The target was the beta subunit of DNA polymerase III from Azospirillaceae, or possibly a single domain of it. The binder was a minibinder of 86 residues.

Target sequence: MNPEQAVSKLRAHEAELHRAGVAHLFLVGDSVPAERGGGVELFLDTHDPRFSLIELADIQDRVRAILGRQSDVVTRDSLHPRLRNRIEAEALCVF

Starting binder sequence: MKSKKQKEKIIRNLHIILSLYKPAELLEKNPERFVIPPKDIEVYKEIKKILEEMLDFITDPSIREFIKSLIKLIKRVLKRAEKENQ

The two are predicted to dock like this:
């Protein structure tokens, strides 16, 4: 699955993901490892102060179902500070 | 306080709690790429407590071993989070 296909599939479920607590969703722009069809990496923002890793696990399950493959979803604040600026600069905005 | 509401949420979403293994493992195994958000520390503690209570009545050996593995993983996550917040 190329990045544009992943973004398109995720955008089709934007309303669902918003209701689950996602304010903004980003696809990490690194090339997917070619040898295995690679997992998809994403990070999100939330505006809900009650949002926790329980909601994150729910979103992980939803994203996996939407994309039909292994997907890793983390929050923006779980990105290591040393890498955050680079990851943000290279990310594709899904919504 | 807010932990009672979190506990109710955890119980309602127990199937999601068992799927926490992969996200937690991702963060724990990749300290160069991720940090443990401080706001999640209390949630990890609450989840660990619920999992420990589940062992009181889960008898299936395979399910018990998975729960024990998740408890061990959460312990490592909490230890790392305390180091990161010092």
């Amino acid at each position: 699955m190329n990045p544009e296909q992943a973004v398109s599939k995720l955008r089709a479920h934007e309303a669902e993901l918003h209701r689950a607590g996602v304010a903004h969703l980003f696809l990490v722009g690194d090339s997917v490892p070619a040898e295995r069809g690679g997992g998809v990496e994403l990070f999100l923002d939330t505006h809900d102060p009650r949002f926790s890793l329980i909601e994150l696990a729910d979103i992980q399950d939803r994203v996996r179902a939407i994309l039909g493959r292994q997907s890793d979803v983390v929050t923006r604040d779980s990105l290591h500070p040393r890498l955050r600026n680079r990851i943000e600069a290279e990310a594709l905005c899904v919504f | 306080m807010k932990s009672k509401k979190q506990k109710e949420k955890i119980i309602r979403n127990l199937h999601i709690i068992l799927s926490l293994y992969k996200p937690a493992e991702l963060l724990e195994k990749n300290p160069e790429r991720f940090v443990i958000p401080p706001k999640d520390i209390e949630v990890y503690k609450e989840i660990k407590k619920i999992l420990e209570e589940m062992l009181d009545f889960i008898t299936d050996p395979s399910i018990r071993e998975f729960i024990k593995s998740l408890i061990k993983l959460i312990k490592r996550v909490l230890k790392r989070a305390e180091k990161e917040n010092q």

The site comprised a target helix from Leu53 to Asp61, strand residues including Glu41, Asp72 and Val74, and the stretch from Asp77 to Leu83. In the starting model, three binder helices gathered around that target helix, while the binder loop from Arg33 to Pro37 lay along target Ser78 to His80. All structures and binding outcomes here were computed, not measured. Each round tested binder mutations on the baseline, meaning the best design so far.

## Round 1: Ile16Leu and Asp40Pro

Ile16, in the binder's second helix, rested against target Ala57 and Asp58, and Asp40, in the third, lay against target Leu53. With Ile16Leu and Asp40Pro together, computed binding went down sharply, and the pair was dropped.

The variant could not be placed reliably on the target. Proline may have disturbed the third helix, or leucine's different branching may have spoiled the fit, but the two effects could not be separated.

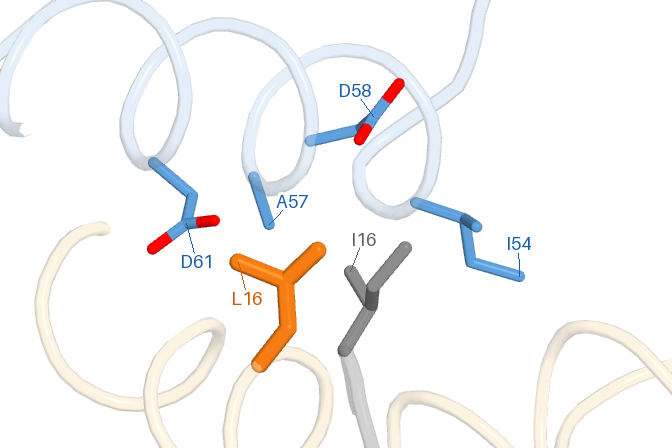
Ile16Leu near target Ile54, Ala57, Asp58 and Asp61, with the old side chain gray, the new one orange and target residues blue. Here and below, any dashes link polar atoms that lie close in one sampled model; the text follows the consensus of the predictions, so the two can differ.

## Round 2: Ser19Gly

Ser19Gly removed a small side chain from the second helix that only grazed target Ala57 and Asp61. The predicted effect was strongly negative, so serine stayed.

No dependable binding mode emerged. Such light contacts hardly explained the loss, though glycine's flexibility may have destabilized the helix.

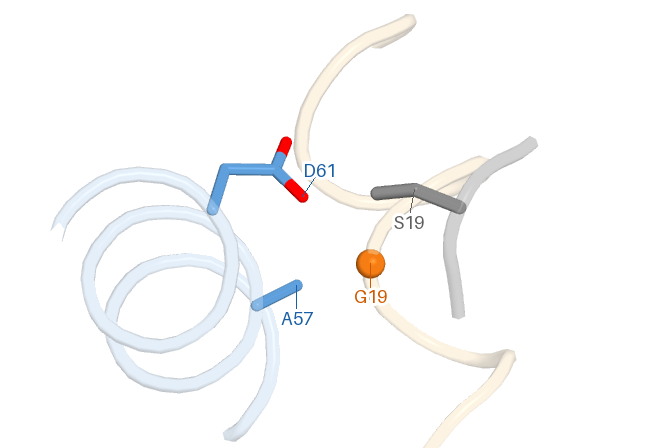
Ser19Gly laid onto the baseline's pose, beside target Ala57 and Asp61.

## Round 3: Gln6Thr and Pro37Lys

Gln6Thr changed a first-helix residue that brushed target Ser52 and Ile54, and Pro37Lys changed a loop residue seated against target Asp77 and Ser78. The combination was predicted to be very harmful and was discarded.

Its position on the target was uncertain. Losing proline's rigidity could have loosened the loop, although a cost from the threonine was also possible.

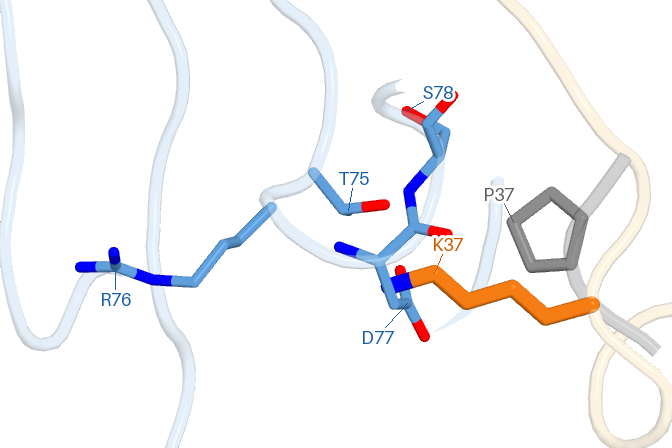
Pro37Lys laid onto the baseline's pose, near target Thr75, Arg76, Asp77 and Ser78.

## Round 4: Phe34Trp

Phe34, in the binder loop, sat against the hydrophobic target residues Val74 and Leu79. Enlarging it with Phe34Trp was predicted to weaken binding, and phenylalanine was retained.

Tryptophan reached the same partners. Its larger ring system apparently gained nothing and may have fitted the available space less well.

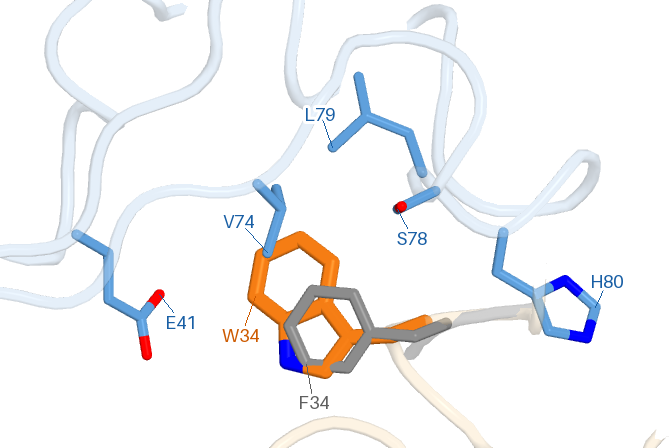
Phe34Trp among target Glu41, Val74, Ser78, Leu79 and His80.

## Round 5: Val43Asp

Val43Asp put an acidic group in the third helix, where valine had touched target Ser52, Leu53 and Ile54. Computed binding went up substantially, and this design became the baseline.

Asp43 stayed against target Ser52 and Leu53 and formed a hydrogen bond to the Leu53 backbone. Backbone NH groups at the start of a helix often lack partners, and a carboxylate suits both them and the helix dipole. Such capping probably outweighed the loss of the contact with target Ile54 and of binder Lys39's hydrogen bond to the target Phe51 backbone.

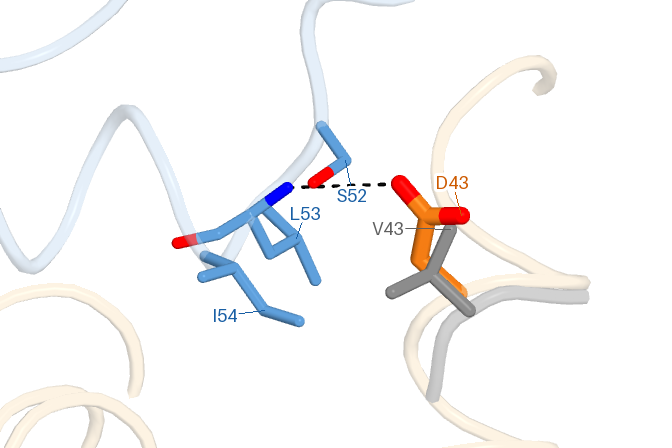
Val43Asp beside target Ser52, Leu53 and Ile54.

## Round 6: Val35Leu

Val35Leu lengthened a loop residue that shared a backbone hydrogen bond with target Ser78 and nestled against Ser78, His80 and Pro81. It was predicted to weaken binding greatly and was not kept.

Leucine preserved the hydrogen bond and still met target His80 and Pro81, but no longer rested on Ser78. Valine's compact shape and preference for an extended backbone may have suited this segment better.

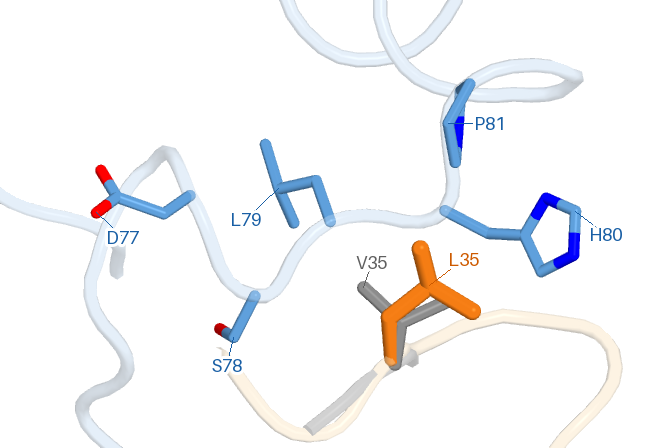
Val35Leu alongside target Asp77 to Pro81.

## Round 7: Pro37Ala and Asp40Met

Pro37Ala replaced the proline adjoining target Asp77 and Ser78, while Asp40Met replaced the aspartate next to target Leu53. Their joint predicted effect was negative, leaving the baseline unchanged.

Ala37 touched only target Asp77, whereas Met40 spread across target Phe51, Ser52 and Leu53. The wider contact may have failed to offset a looser loop, or methionine may itself have been unfavorable.

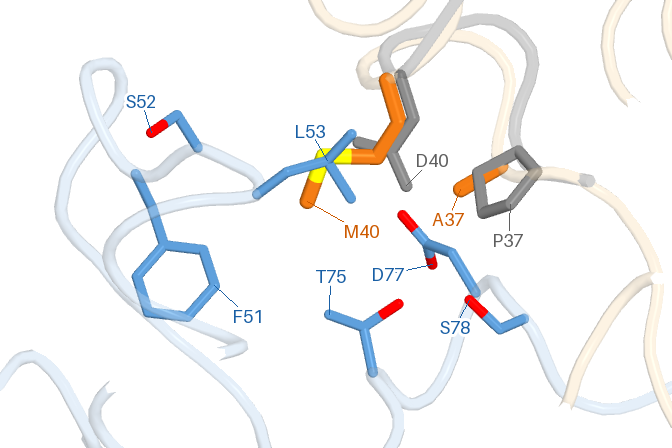
Asp40Met and Pro37Ala, with target Phe51 to Leu53, Thr75, Asp77 and Ser78.

## Round 8: Glu32Asn and Phe34Met

Both Glu32Asn and Phe34Met fell in the loop. Glu32 skimmed target His80 and Leu83, and Phe34 now contacted target Val74, Ser78 and Leu79. Computed binding went down steeply, and neither mutation was adopted.

Asn32 remained peripheral. Met34 touched target Val40 and Val74 but left Ser78 and Leu79, and binder Arg33 lost its salt bridge to target Glu41. A flexible chain may have anchored the loop less well than a ring, though the asparagine's share was unknown.

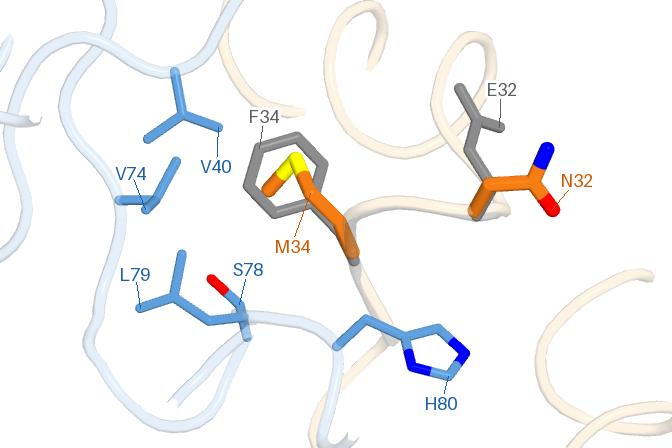
Phe34Met and Glu32Asn, with target Val40, Val74, Ser78, Leu79 and His80.

## Round 9: Arg33Phe and Tyr44Glu

Besides its salt bridge to target Glu41, Arg33 made a backbone hydrogen bond with target His80 and leaned on Leu83. Tyr44, in the third helix, lay against target Leu53. Arg33Phe with Tyr44Glu was predicted to be severely harmful and was rejected.

The model offered no trustworthy complex. Phenylalanine could not form the salt bridge, and glutamate put a charge beside a hydrophobic residue, so either could have been responsible.

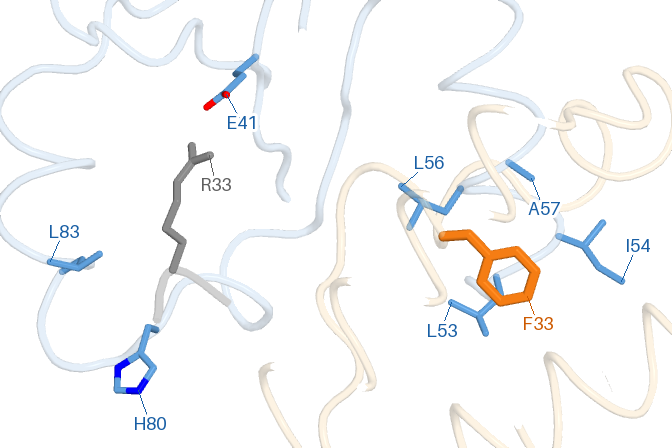
Arg33Phe laid onto the baseline's pose, with target residues including Glu41, His80 and Leu83.

## Round 10: Leu26Glu and Phe34Tyr

Leu26Glu altered a second-helix residue touching target Asp72, and Phe34Tyr added a hydroxyl to the ring by target Val74, Ser78 and Leu79. The pair was predicted to weaken binding and was set aside.

Tyr34 kept those contacts and added a hydrogen bond to target Glu41, but Glu26 brought its negative charge close to target Asp72. Binder Ile16 also shifted from target Ile54 to Ala57 and Asp58, and binder Leu20 lost target Leu53. Repulsion was a plausible cause, although tyrosine was never tested alone.

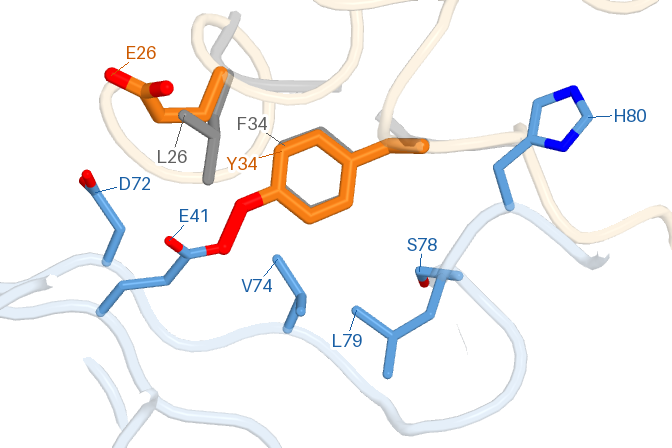
Phe34Tyr and Leu26Glu, with target Glu41, Asp72, Val74 and Ser78 to His80.

## Round 11: Val35Leu and Asp43Gln

Val35Leu returned at the loop position facing target Ser78, His80 and Pro81, this time with Asp43Gln at the residue that touched target Ser52 and bonded to the Leu53 backbone. Computed binding went down, so the baseline stood.

Leu35 again lost its side-chain contact with target Ser78, while Gln43 reproduced the aspartate's contacts and hydrogen bond. Since Val35Leu alone had done more predicted harm, it probably accounted for the decline, and glutamine may have been tolerated.

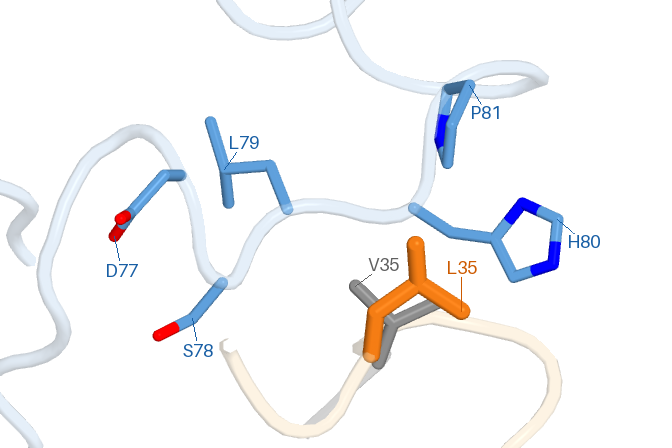
Val35Leu next to target Asp77, Ser78, Leu79, His80 and Pro81.

## Round 12: Leu20Ile and Pro31Asp

Leu20Ile moved the branch point of a second-helix side chain resting on target Leu53. Pro31Asp changed a loop residue that only just reached target His80. The predicted effect was heavily negative, and both were abandoned.

Neither new residue held a consistent contact with the target. Isoleucine may have lacked the shape to reach target Leu53, and removing proline may have relaxed the loop.

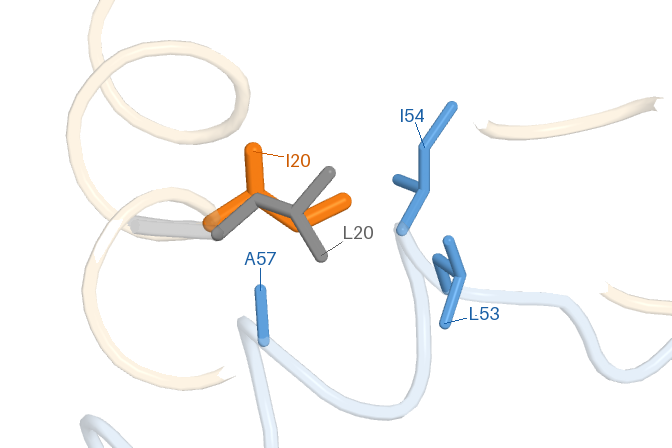
Leu20Ile near target Leu53, Ile54 and Ala57.

## Round 13: Tyr44Trp

Tyr44Trp enlarged the aromatic side chain beside target Leu53. It was predicted to be harmless but offered no clear gain, so tyrosine remained.

Trp44 still covered target Leu53, suggesting that either ring could serve. Elsewhere, a hydrogen bond from binder Ser19 to target Asp61 disappeared without an evident net cost.

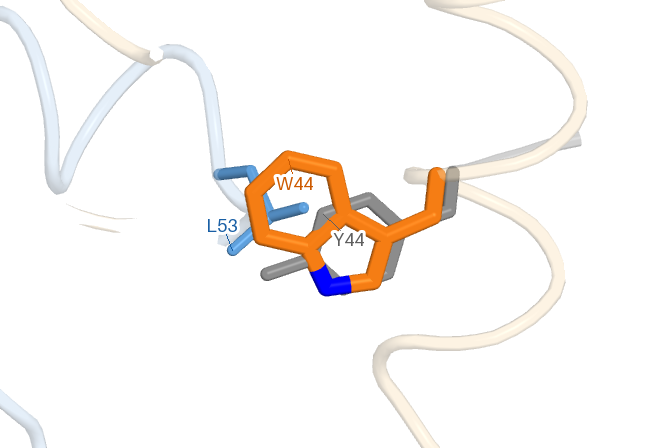
Tyr44Trp against target Leu53.

## Round 14: Lys9Arg and Pro23Ile

Lys9, in the first helix, had paired with target Glu55 at the start but had no persistent partner in the current baseline. Pro23, in the second helix, touched target Gln60. Lys9Arg and Pro23Ile together were predicted to strengthen binding greatly, and both were carried forward.

Arg9 formed salt bridges with target Glu55 and Asp58, and Ile23 contacted target Leu56, Ala57 and Gln60. Binder His15 also gained contact with target Asp61, and binder Ile16 with target Asp58. Arginine's broad charged group seemed suited to spanning neighboring acids, and isoleucine to covering nonpolar surface, but neither could be credited separately.

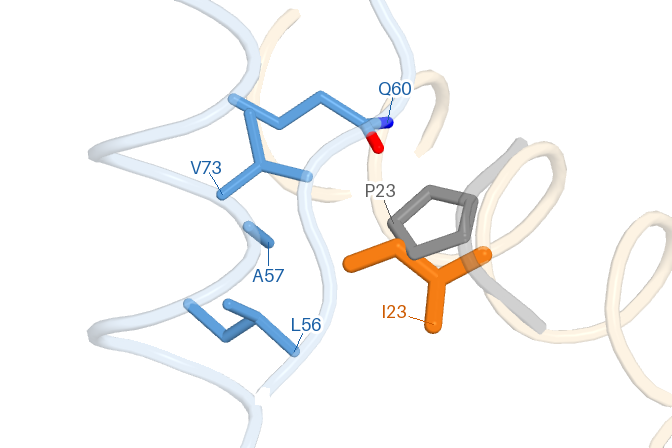
Pro23Ile with target Leu56, Ala57, Gln60 and Val73.

## Round 15: Leu26Ile and Arg33Asn

Leu26Ile reshaped the side chain next to target Asp72, and Arg33Asn shortened the residue engaging target Glu41, His80 and Leu83. Computed binding went down by a wide margin, and the variant was discarded.

No convincing placement was found. As in round 9, losing the salt bridge to target Glu41 was a likely contributor, but again a second mutation clouded the interpretation.

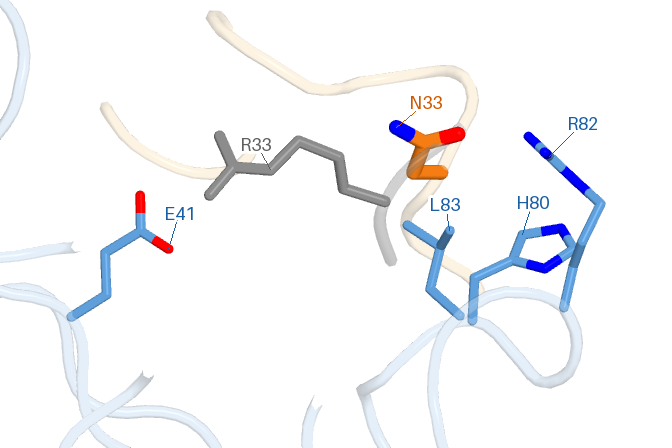
Arg33Asn laid onto the baseline's pose, near target Glu41, His80, Arg82 and Leu83.

## Round 16: Ile23Asn and Phe34Thr

Ile23Asn and Phe34Thr made two hydrophobic residues polar. Ile23 had covered target Leu56, Ala57 and Gln60, and Phe34 had covered target Val74 and Leu79. The changes were predicted to be harmful and were not retained.

Asn23 merely brushed its former partners and target Val73, and Thr34 made only glancing contact with target Ser78, Leu79 and His80. New contacts of binder Ser19 with target Gln60 and binder Leu20 with target Ile54 apparently did not make up for the lost hydrophobic packing.

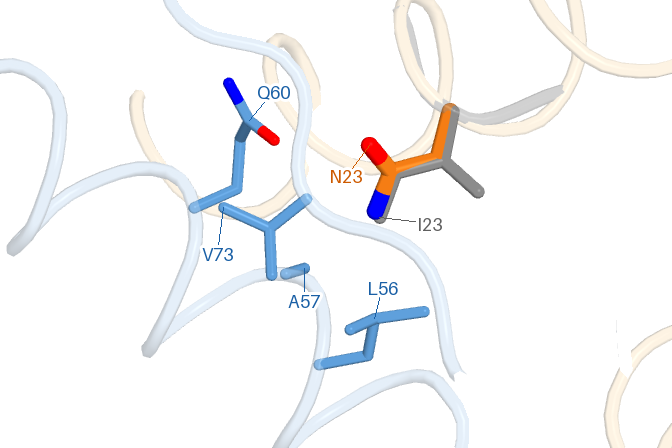
Ile23Asn facing target Leu56, Ala57, Gln60 and Val73.

## Round 17: Glu52Lys

Glu52Lys reversed a charge in the binder's third helix, at a position with no regular target contact. Computed binding was essentially unchanged, and the baseline was kept.

Lysine did not engage the target either, which probably explained the indifference.

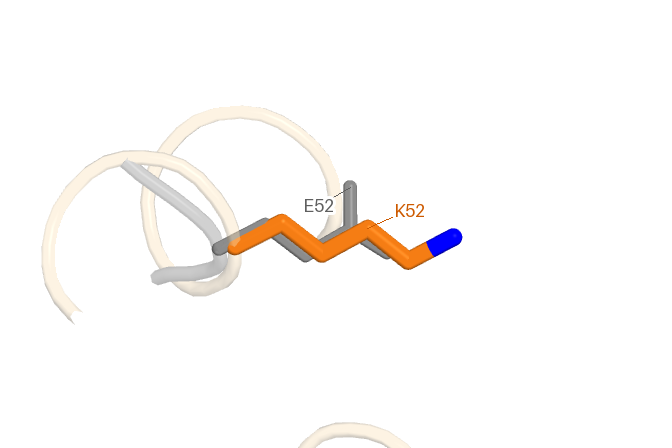
Glu52Lys, with no target residue close enough to be drawn.

## The final design

The best design was the one from round 14, carrying Lys9Arg, Pro23Ile and Val43Asp. Its predicted binding was far stronger than that of the starting design, and its interface was modelled with confidence.

Final binder sequence: MKSKKQKERIIRNLHIILSLYKIAELLEKNPERFVIPPKDIEDYKEIKKILEEMLDFITDPSIREFIKSLIKLIKRVLKRAEKENQ

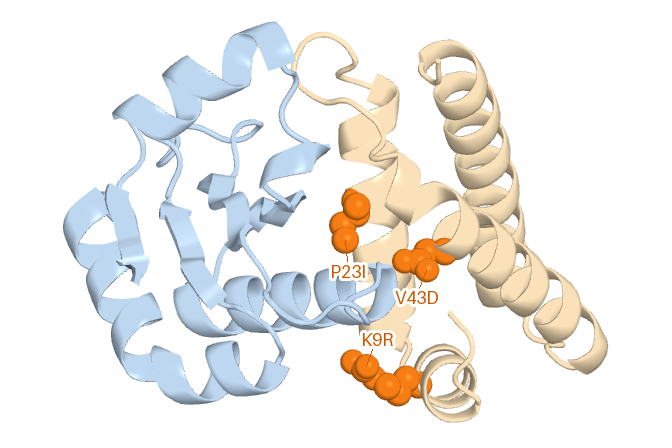
The whole final complex, with the target pale blue, the binder pale orange and side chains that differ from the start as orange spheres.

## What the target wanted from a binder

Along the target helix, the predictions favored hydrophobic cover with well-placed polar partners. Binder Ile10, Ile16, Leu20 and Ile47 covered target Leu53, Ile54 and Ala57, and position 44 accepted either tyrosine or tryptophan. The clearest single gain came from a hydrogen-bond acceptor, Asp43, facing the target Leu53 backbone. Arginine at binder position 9, bridging target Glu55 and Asp58, and isoleucine at 23, against target Leu56, Ala57 and Gln60, were favored as a pair. Serine was preferred to glycine at 19, where it finally formed hydrogen bonds with target Gln60 and the Ala57 backbone.

In the binder loop, the predictions favored the original residues: Arg33 for target Glu41, Phe34 for target Val74 and Leu79, compact Val35 along target Ser78, and Pro37 by target Asp77.

The best-supported things to avoid were glycine at binder position 19, tryptophan at 34 and leucine at 35, each predicted to be harmful alone. On weaker evidence from paired mutations, the predictions also disfavored replacing binder Arg33 or Pro37, putting small polar residues at 23 and 34, and placing an acid at 26 opposite target Asp72.